# An antibody Fv against Sjögren's syndrome scleroderma autoantigen 1

The target was Sjögren's syndrome scleroderma autoantigen 1 from Thermoprotei, possibly just one domain of it: MKDETLVKKMAELLKSGATMLDKTCPVCNTPLFRLKNDDVVCPKCNSRVYIVSSEEEESRVFSSLAISNLEKTIATKINDLDNRLQRTSDLDELKLLTMILLGLLDALDKIRKLTK

The starting binder was an antibody Fv: VH: QVQLTESGPGLVAPSQSLSITCTVSGFPFAKYEIHWVRQPPGKGLEWLVVIDKDGDEYYNSALKSRLSISKDNSKSQVFLKMNSLQTDDTAMYYCARADSLDYWGQGTTLTVSS VL: DIELTQSPATLSVTPGDSVSLSCRASQSILLGLHWYQQKSHESPRLLIKYASLSDSGIPSRFSGSGSGTDFTLSINSVETEDFGMYFCQQSLDDVRTFGGGTKLEIK

The site combined a helix near the target's N-terminus, running through Val7, Lys8, Met10, Ala11 and Leu14, with Met20 on a strand and loops carrying Thr5, Val27, Pro31 and Lys44. VL faced mainly the helix and strand, and VH mainly the loops. Numbering is sequential along each chain; binder residues are marked VH or VL, and unmarked ones belong to the target.

All structures and binding effects here were computed rather than measured, so they may be mistaken. Each round was compared with the running best, initially the starting design.

## CDR-L3 beside Thr5

In silico, the first round's swap, tyrosine in place of VL Ser91, lowered affinity for the target. The serine had only grazed Thr5 and Val7, and the variant had no reliable bound pose. A large ring may have been too much for the space next to the helix. The serine stayed.

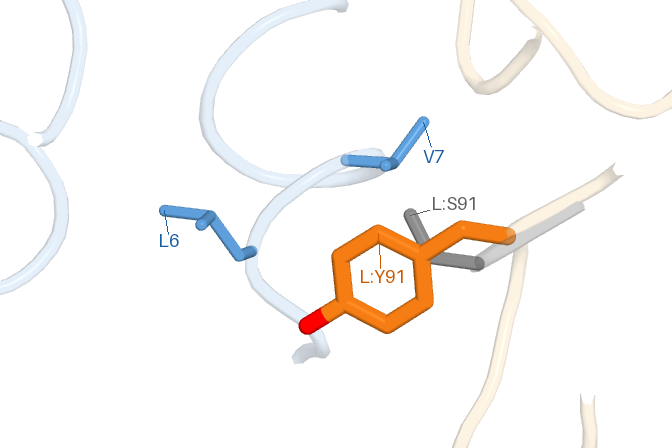
Tyrosine in place of VL Ser91 near Leu6 and Val7, with the old side chain gray, the new one orange and target residues blue. Dashes in these pictures mark polar contacts in a single prediction; a bond that most other predictions lack is treated as absent in the text.

The swap in round two was lysine in place of VL Asp94, and the predicted hold on the target became much looser. The aspartate had merely brushed Thr5, yet with lysine the complex could not be modelled with confidence. That faint contact does not explain the loss, though reversing a charge near a lysine-rich stretch of the target could have been unfavorable.

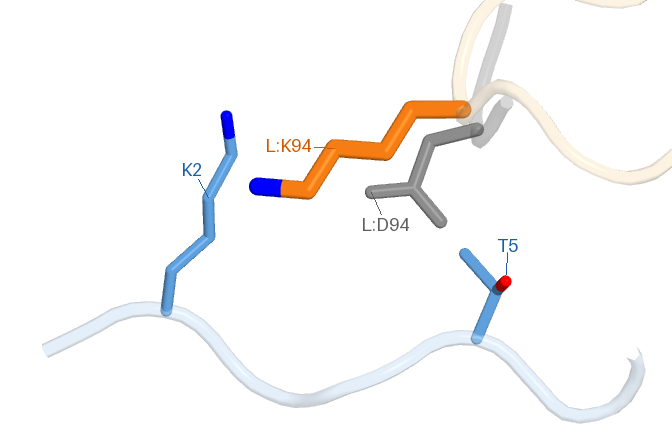
Lysine in place of VL Asp94, laid onto the earlier design's pose, with Lys2 and Thr5.

Round three put tyrosine in place of VL Leu92, which on this prediction would make binding far weaker. The leucine had hydrogen-bonded to Thr5 through the backbone and packed against Lys8; the variant found no dependable pose. A backbone bond needs no particular side chain, so the rigid ring presumably fitted badly enough to disturb the loop's placement.

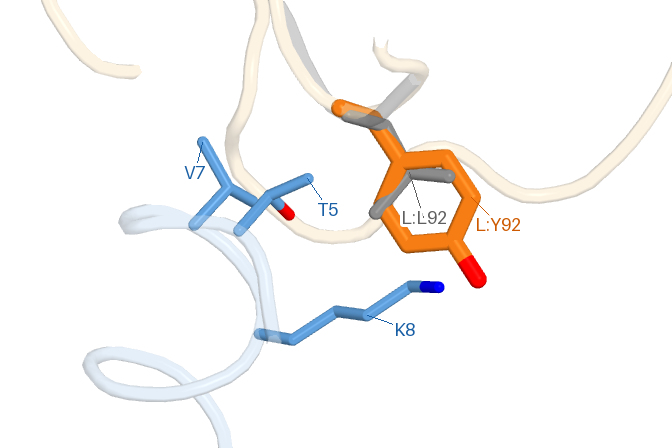
Tyrosine in place of VL Leu92, laid onto the earlier design's pose, with Thr5, Val7 and Lys8.

With leucine in place of VL Asp93 in round four, predicted binding was greatly reduced. The aspartate had lain just within reach of Thr5, and the variant's position on the target was uncertain. A greasy side chain may have suited this spot poorly, although the contacts gave no clear cause. The starting design remained the running best.

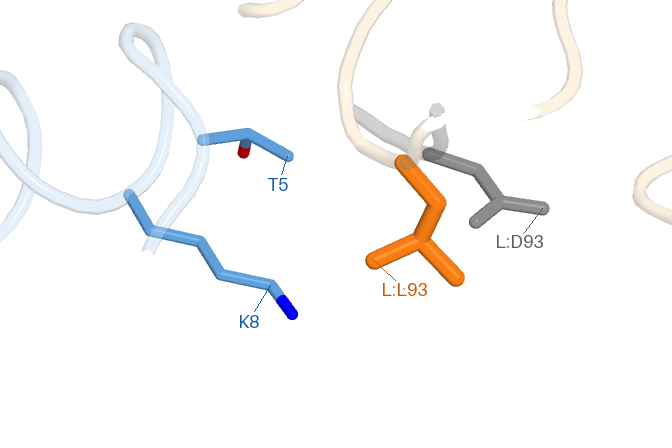
Leucine in place of VL Asp93, laid onto the earlier design's pose, with Thr5 and Lys8.

## CDR-H1 and the target's loops

Checked in silico in round five, aspartate in place of VH Glu33 looked like an upgrade. Both acids formed a salt bridge with Lys44. Aspartate is shorter by one methylene and has fewer conformations to give up on binding, so it may have made the same charge pair at lower cost. The swap was carried forward.

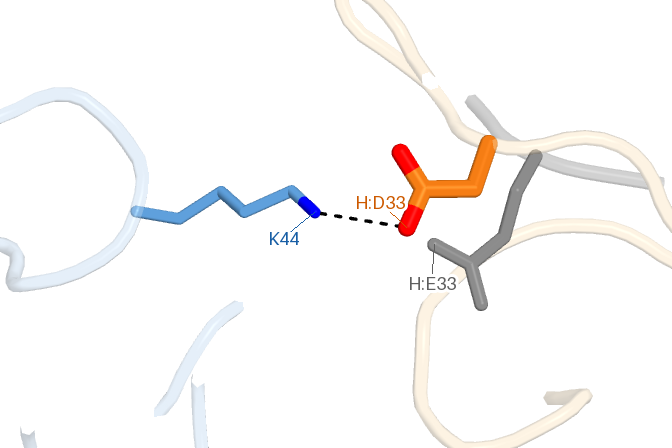
Aspartate in place of VH Glu33, with Lys44.

Round six put phenylalanine in place of VH Lys31, which was predicted to raise affinity. Old and new side chains both rested on Val27, but an aromatic ring plausibly offered the valine a better nonpolar surface than a flexible, charged lysine did. Across the interface, VL Leu30 picked up packing on Lys8, a contact also seen at the start. The phenylalanine joined the running best.

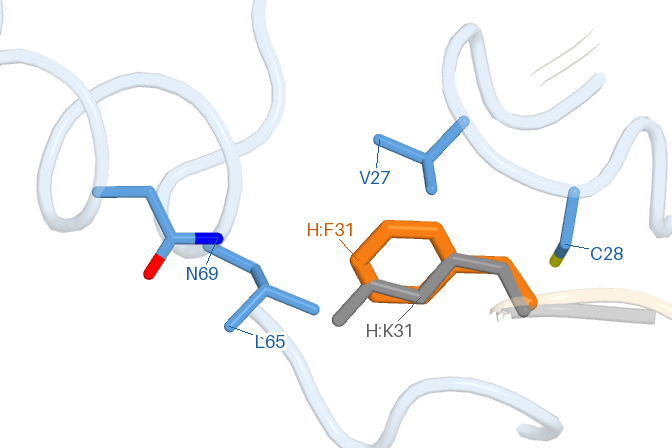
Phenylalanine in place of VH Lys31, with Val27, Cys28, Leu65 and Asn69.

In round seven the swap was tyrosine in place of VH Asp33, and the modelled grip was far looser. The aspartate had paired with Lys44, whereas the tyrosine variant gave no trustworthy pose. Both acids had supported the salt bridge, so losing the negative charge was a likely cause, perhaps compounded by the ring's bulk. The aspartate was retained.

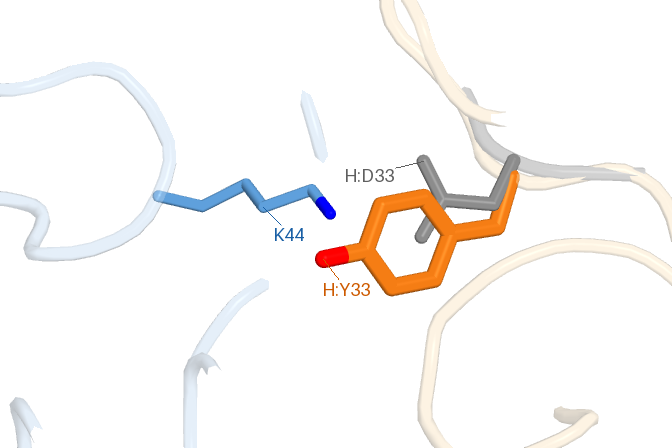
Tyrosine in place of VH Asp33, laid onto the earlier design's pose, with Lys44.

## The edges of the site

Proline in place of VL Val95, in round eight, would by this prediction leave binding about the same. Neither residue touched the target steadily. Nearby, VL Leu92 gained packing on Val7 and VL Asp93 formed a salt bridge with Lys8, perhaps because proline adjusted the loop. Those extra contacts brought no clear benefit, and the swap was not kept.

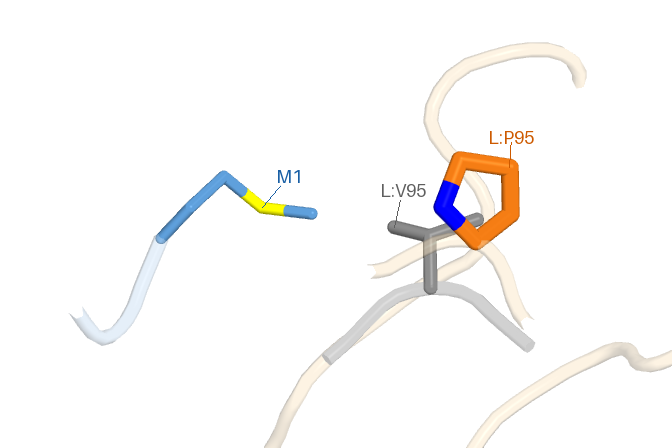
Proline in place of VL Val95, with Met1.

Round nine combined arginine in place of VH Lys53 with aspartate in place of VL Leu30, and computed binding was enhanced. The arginine packed against Lys44, as the lysine had. The aspartate lay against Ala11, whereas the leucine had covered Val7 and Lys8; meanwhile VL Leu92 gained contact with Val7. An acid might suit the neighborhood of Lys8, but no salt bridge appeared. Neither swap was tested alone, so the credit could not be divided, and both were carried forward.

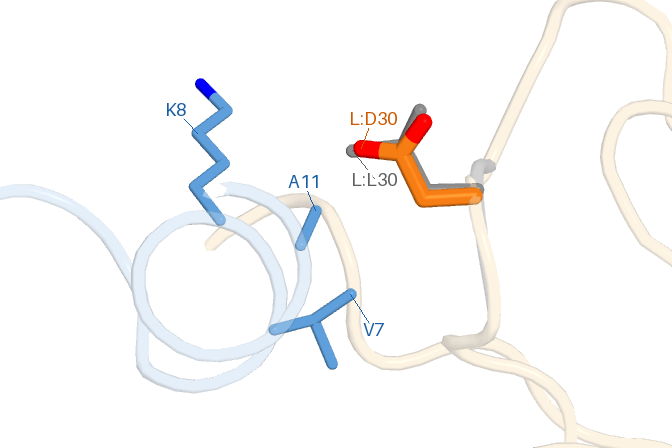
Aspartate in place of VL Leu30, with Val7, Lys8 and Ala11.

## VL along the helix

Serine in place of VL Leu31, checked in silico in round ten, looked like a major downgrade. The leucine had nestled against Met10, Ala11, Leu14 and Met20, a nonpolar patch spanning helix and strand. Serine reached none of them and only skimmed Val7. Being short and polar, it probably left that patch without a partner to shield it from water.

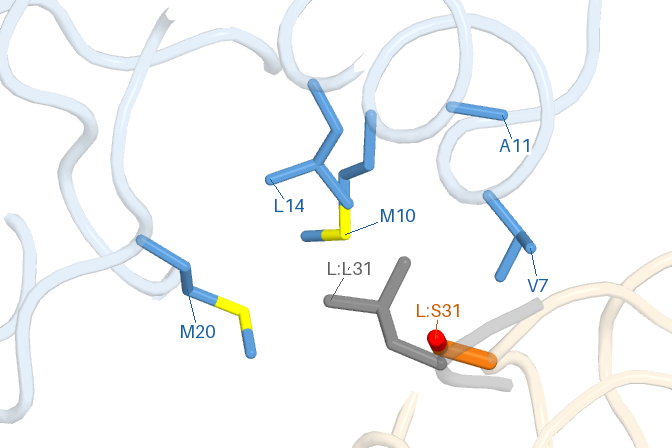
Serine in place of VL Leu31, with Val7, Met10, Ala11, Leu14 and Met20.

In round eleven, threonine in place of VL Asp93 was not expected to alter affinity appreciably. Each made only glancing contact with Thr5. Read alongside the earlier leucine, this suggested that the position needed a small polar residue more than it needed a negative charge. The running best kept its aspartate.

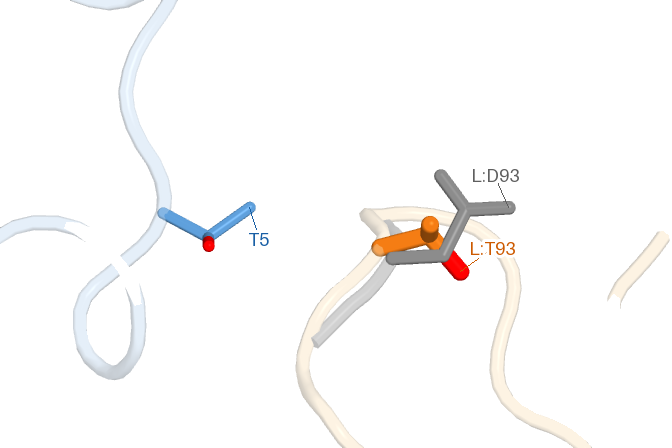
Threonine in place of VL Asp93, with Thr5.

Round twelve's swap was leucine in place of VL Gly32, and the predicted hold slackened sharply. The glycine had scarcely touched Val7, and with leucine no convincing complex emerged. Sparse contact need not mean spare room: the lack of a side chain may have been what let the helix come so close.

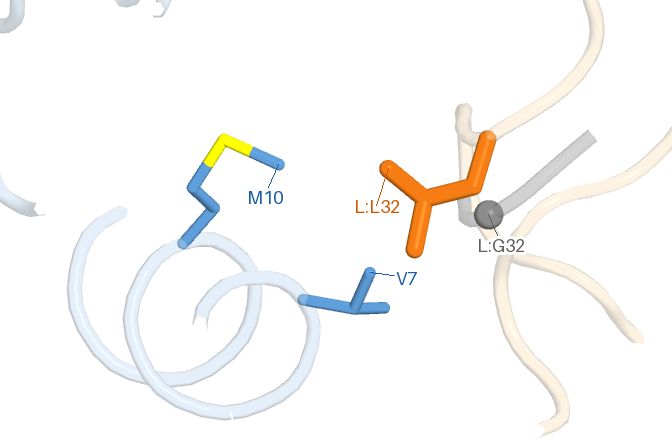
Leucine in place of VL Gly32, with Val7 and Met10.

## CDR-L2 and its surroundings

Round thirteen placed glutamate at VL Tyr50, which on this prediction would weaken binding greatly. The tyrosine had packed against Val7, Met10, Met20 and Pro31, bridging helix, strand and loop. The glutamate variant could not be placed reliably. It had probably exchanged a broad packing surface for a charge that those nonpolar residues could not satisfy.

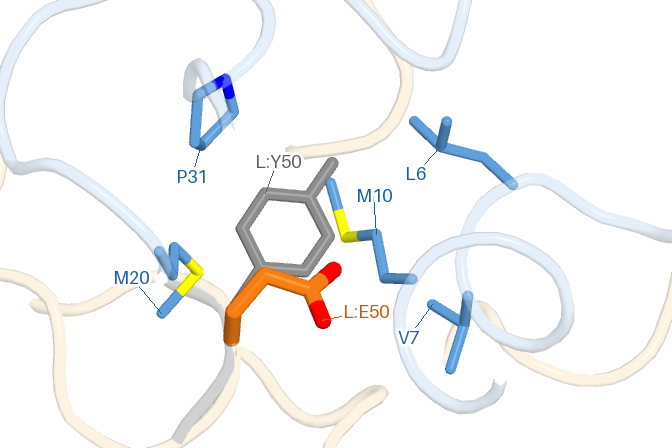
Glutamate in place of VL Tyr50, laid onto the earlier design's pose, with Val7, Met10, Met20 and Pro31.

With isoleucine in place of VL Tyr50 and tyrosine in place of VL Ser91, in round fourteen, modelled binding was heavily reduced. No credible pose remained to show what replaced the ring's packing or the serine's light touch on Thr5 and Val7. Isoleucine is nonpolar but may have lacked the reach of the ring. Tyrosine at VL 91 had already been unfavorable alone, however, so the isoleucine's share was unknown.

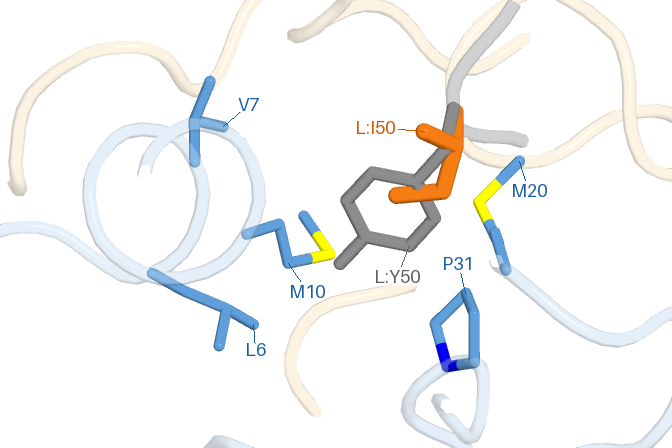
Isoleucine in place of VL Tyr50, with Val7, Met10, Met20 and Pro31.

Back in CDR-L3, round fifteen checked glutamate in place of VL Leu92 in silico, and it looked like a steep downgrade. By then the leucine packed on both Val7 and Lys8 while keeping the backbone bond to Thr5. Glutamate might in principle have paired with Lys8, but the variant had no well-defined pose. Together with the earlier tyrosine, this pointed to a need for a medium-sized aliphatic side chain.

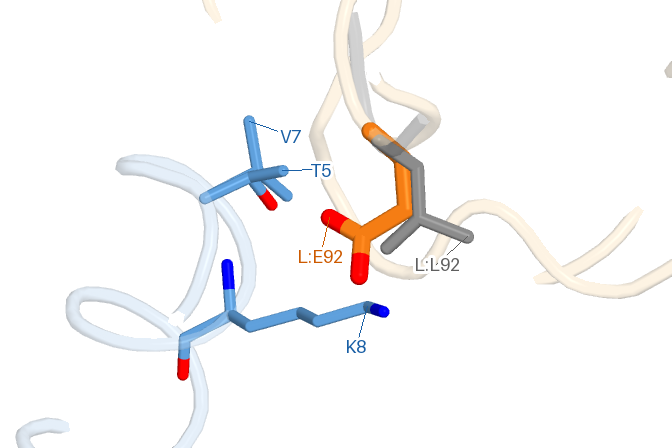
Glutamate in place of VL Leu92, laid onto the earlier design's pose, with Thr5, Val7 and Lys8.

## Around Val27 and Pro31

In silico, round sixteen's tyrosine in place of VH Pro28 left affinity essentially unchanged. The proline had grazed Val27, and the tyrosine did no more than graze Pro26 and Val27. The position seemed too peripheral for a larger ring to bury useful surface, and the proline stayed.

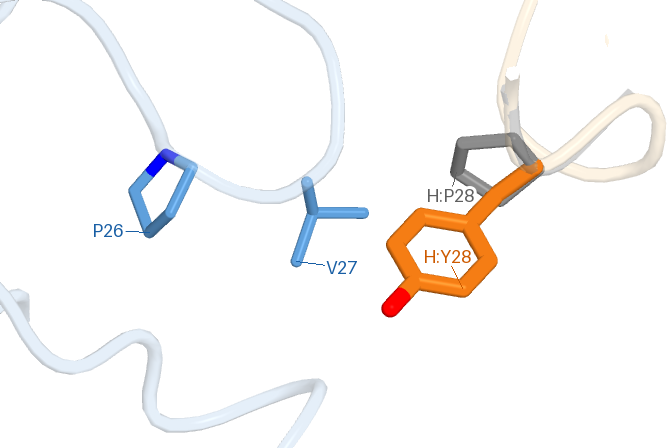
Tyrosine in place of VH Pro28, with Pro26 and Val27.

Round seventeen paired arginine in place of VL Tyr50 with threonine in place of VL Ser91, and the computed hold was much looser. The tyrosine had covered Val7, Met10, Met20 and Pro31, and the serine had brushed Thr5 and Val7; the variant's pose was too uncertain to read. Arginine probably brought an unwelcome charge to a nonpolar surface, as glutamate had, but the threonine could also have contributed.

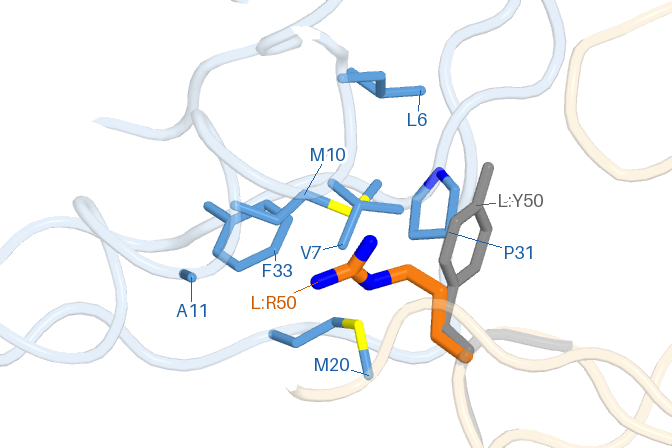
Arginine in place of VL Tyr50, laid onto the earlier design's pose, with Val7, Met10, Met20, Pro31 and Phe33.

Isoleucine in place of VL Leu53, in round eighteen, would make binding weaker on this prediction. The leucine had packed on Met20, Asp22 and Pro31. Isoleucine kept Met20 and Pro31 but lost Asp22, and VL Leu31 lost its contact with Ala11. The two isomers have similar size and greasiness, so branching closer to the backbone presumably spoiled the fit. The leucine stayed.

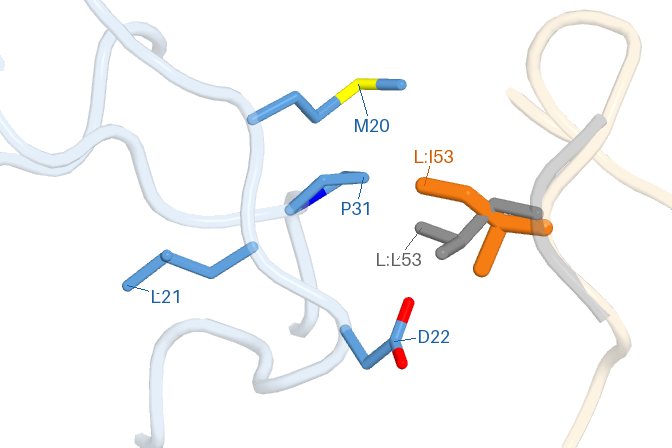
Isoleucine in place of VL Leu53, with Met20, Leu21, Asp22 and Pro31.

## What the target wants from a binder

The best design overall came from round nine: VH: QVQLTESGPGLVAPSQSLSITCTVSGFPFAFYDIHWVRQPPGKGLEWLVVIDRDGDEYYNSALKSRLSISKDNSKSQVFLKMNSLQTDDTAMYYCARADSLDYWGQGTTLTVSS VL: DIELTQSPATLSVTPGDSVSLSCRASQSIDLGLHWYQQKSHESPRLLIKYASLSDSGIPSRFSGSGSGTDFTLSINSVETEDFGMYFCQQSLDDVRTFGGGTKLEIK

It carried VH Phe31, VH Asp33, VH Arg53 and VL Asp30. It was predicted to bind far better than the starting design, and its interface was modelled with confidence.

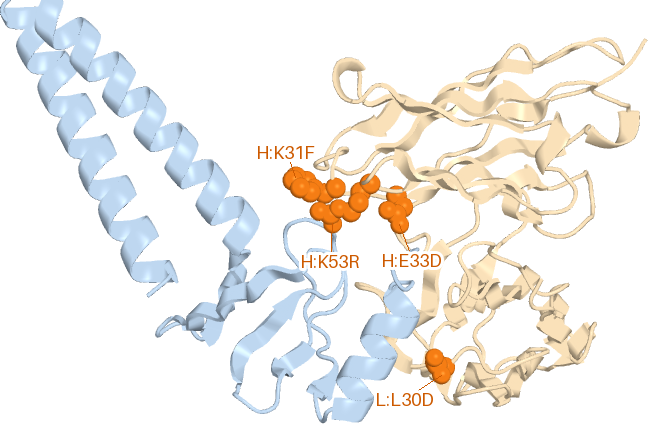
The final complex, with the target pale blue, the binder pale orange and side chains that differ from the start as orange spheres.

The predictions favored nonpolar VL side chains over the patch formed by Val7, Met10, Ala11, Leu14, Met20 and Pro31: leucine at VL 31 and VL 53, tyrosine at VL 50, and leucine at VL 92 beside Val7 and Lys8. Shape appeared to matter as well as greasiness.

On the loop side, they favored an acid at VH 33 for Lys44, preferably aspartate, and phenylalanine at VH 31 against Val27. VH Arg53 and VL Asp30 were supported only as a pair. The final model also had VH Tyr32 hydrogen-bonded to the backbone of Val27, VH Asp102 hydrogen-bonded to Asn29, and VH Asp99 against Leu6, though none of these was varied.

The predictions argued against bulk at VL 32 and VL 91, charge at VL 50 and VL 92, a small polar residue at VL 31, leucine at VL 93 and lysine at VL 94. The swaps at VH 28 and VL 95 offered little. Overall, the favored binder kept its close-fitting nonpolar VL surface and met Lys44 with a short acid.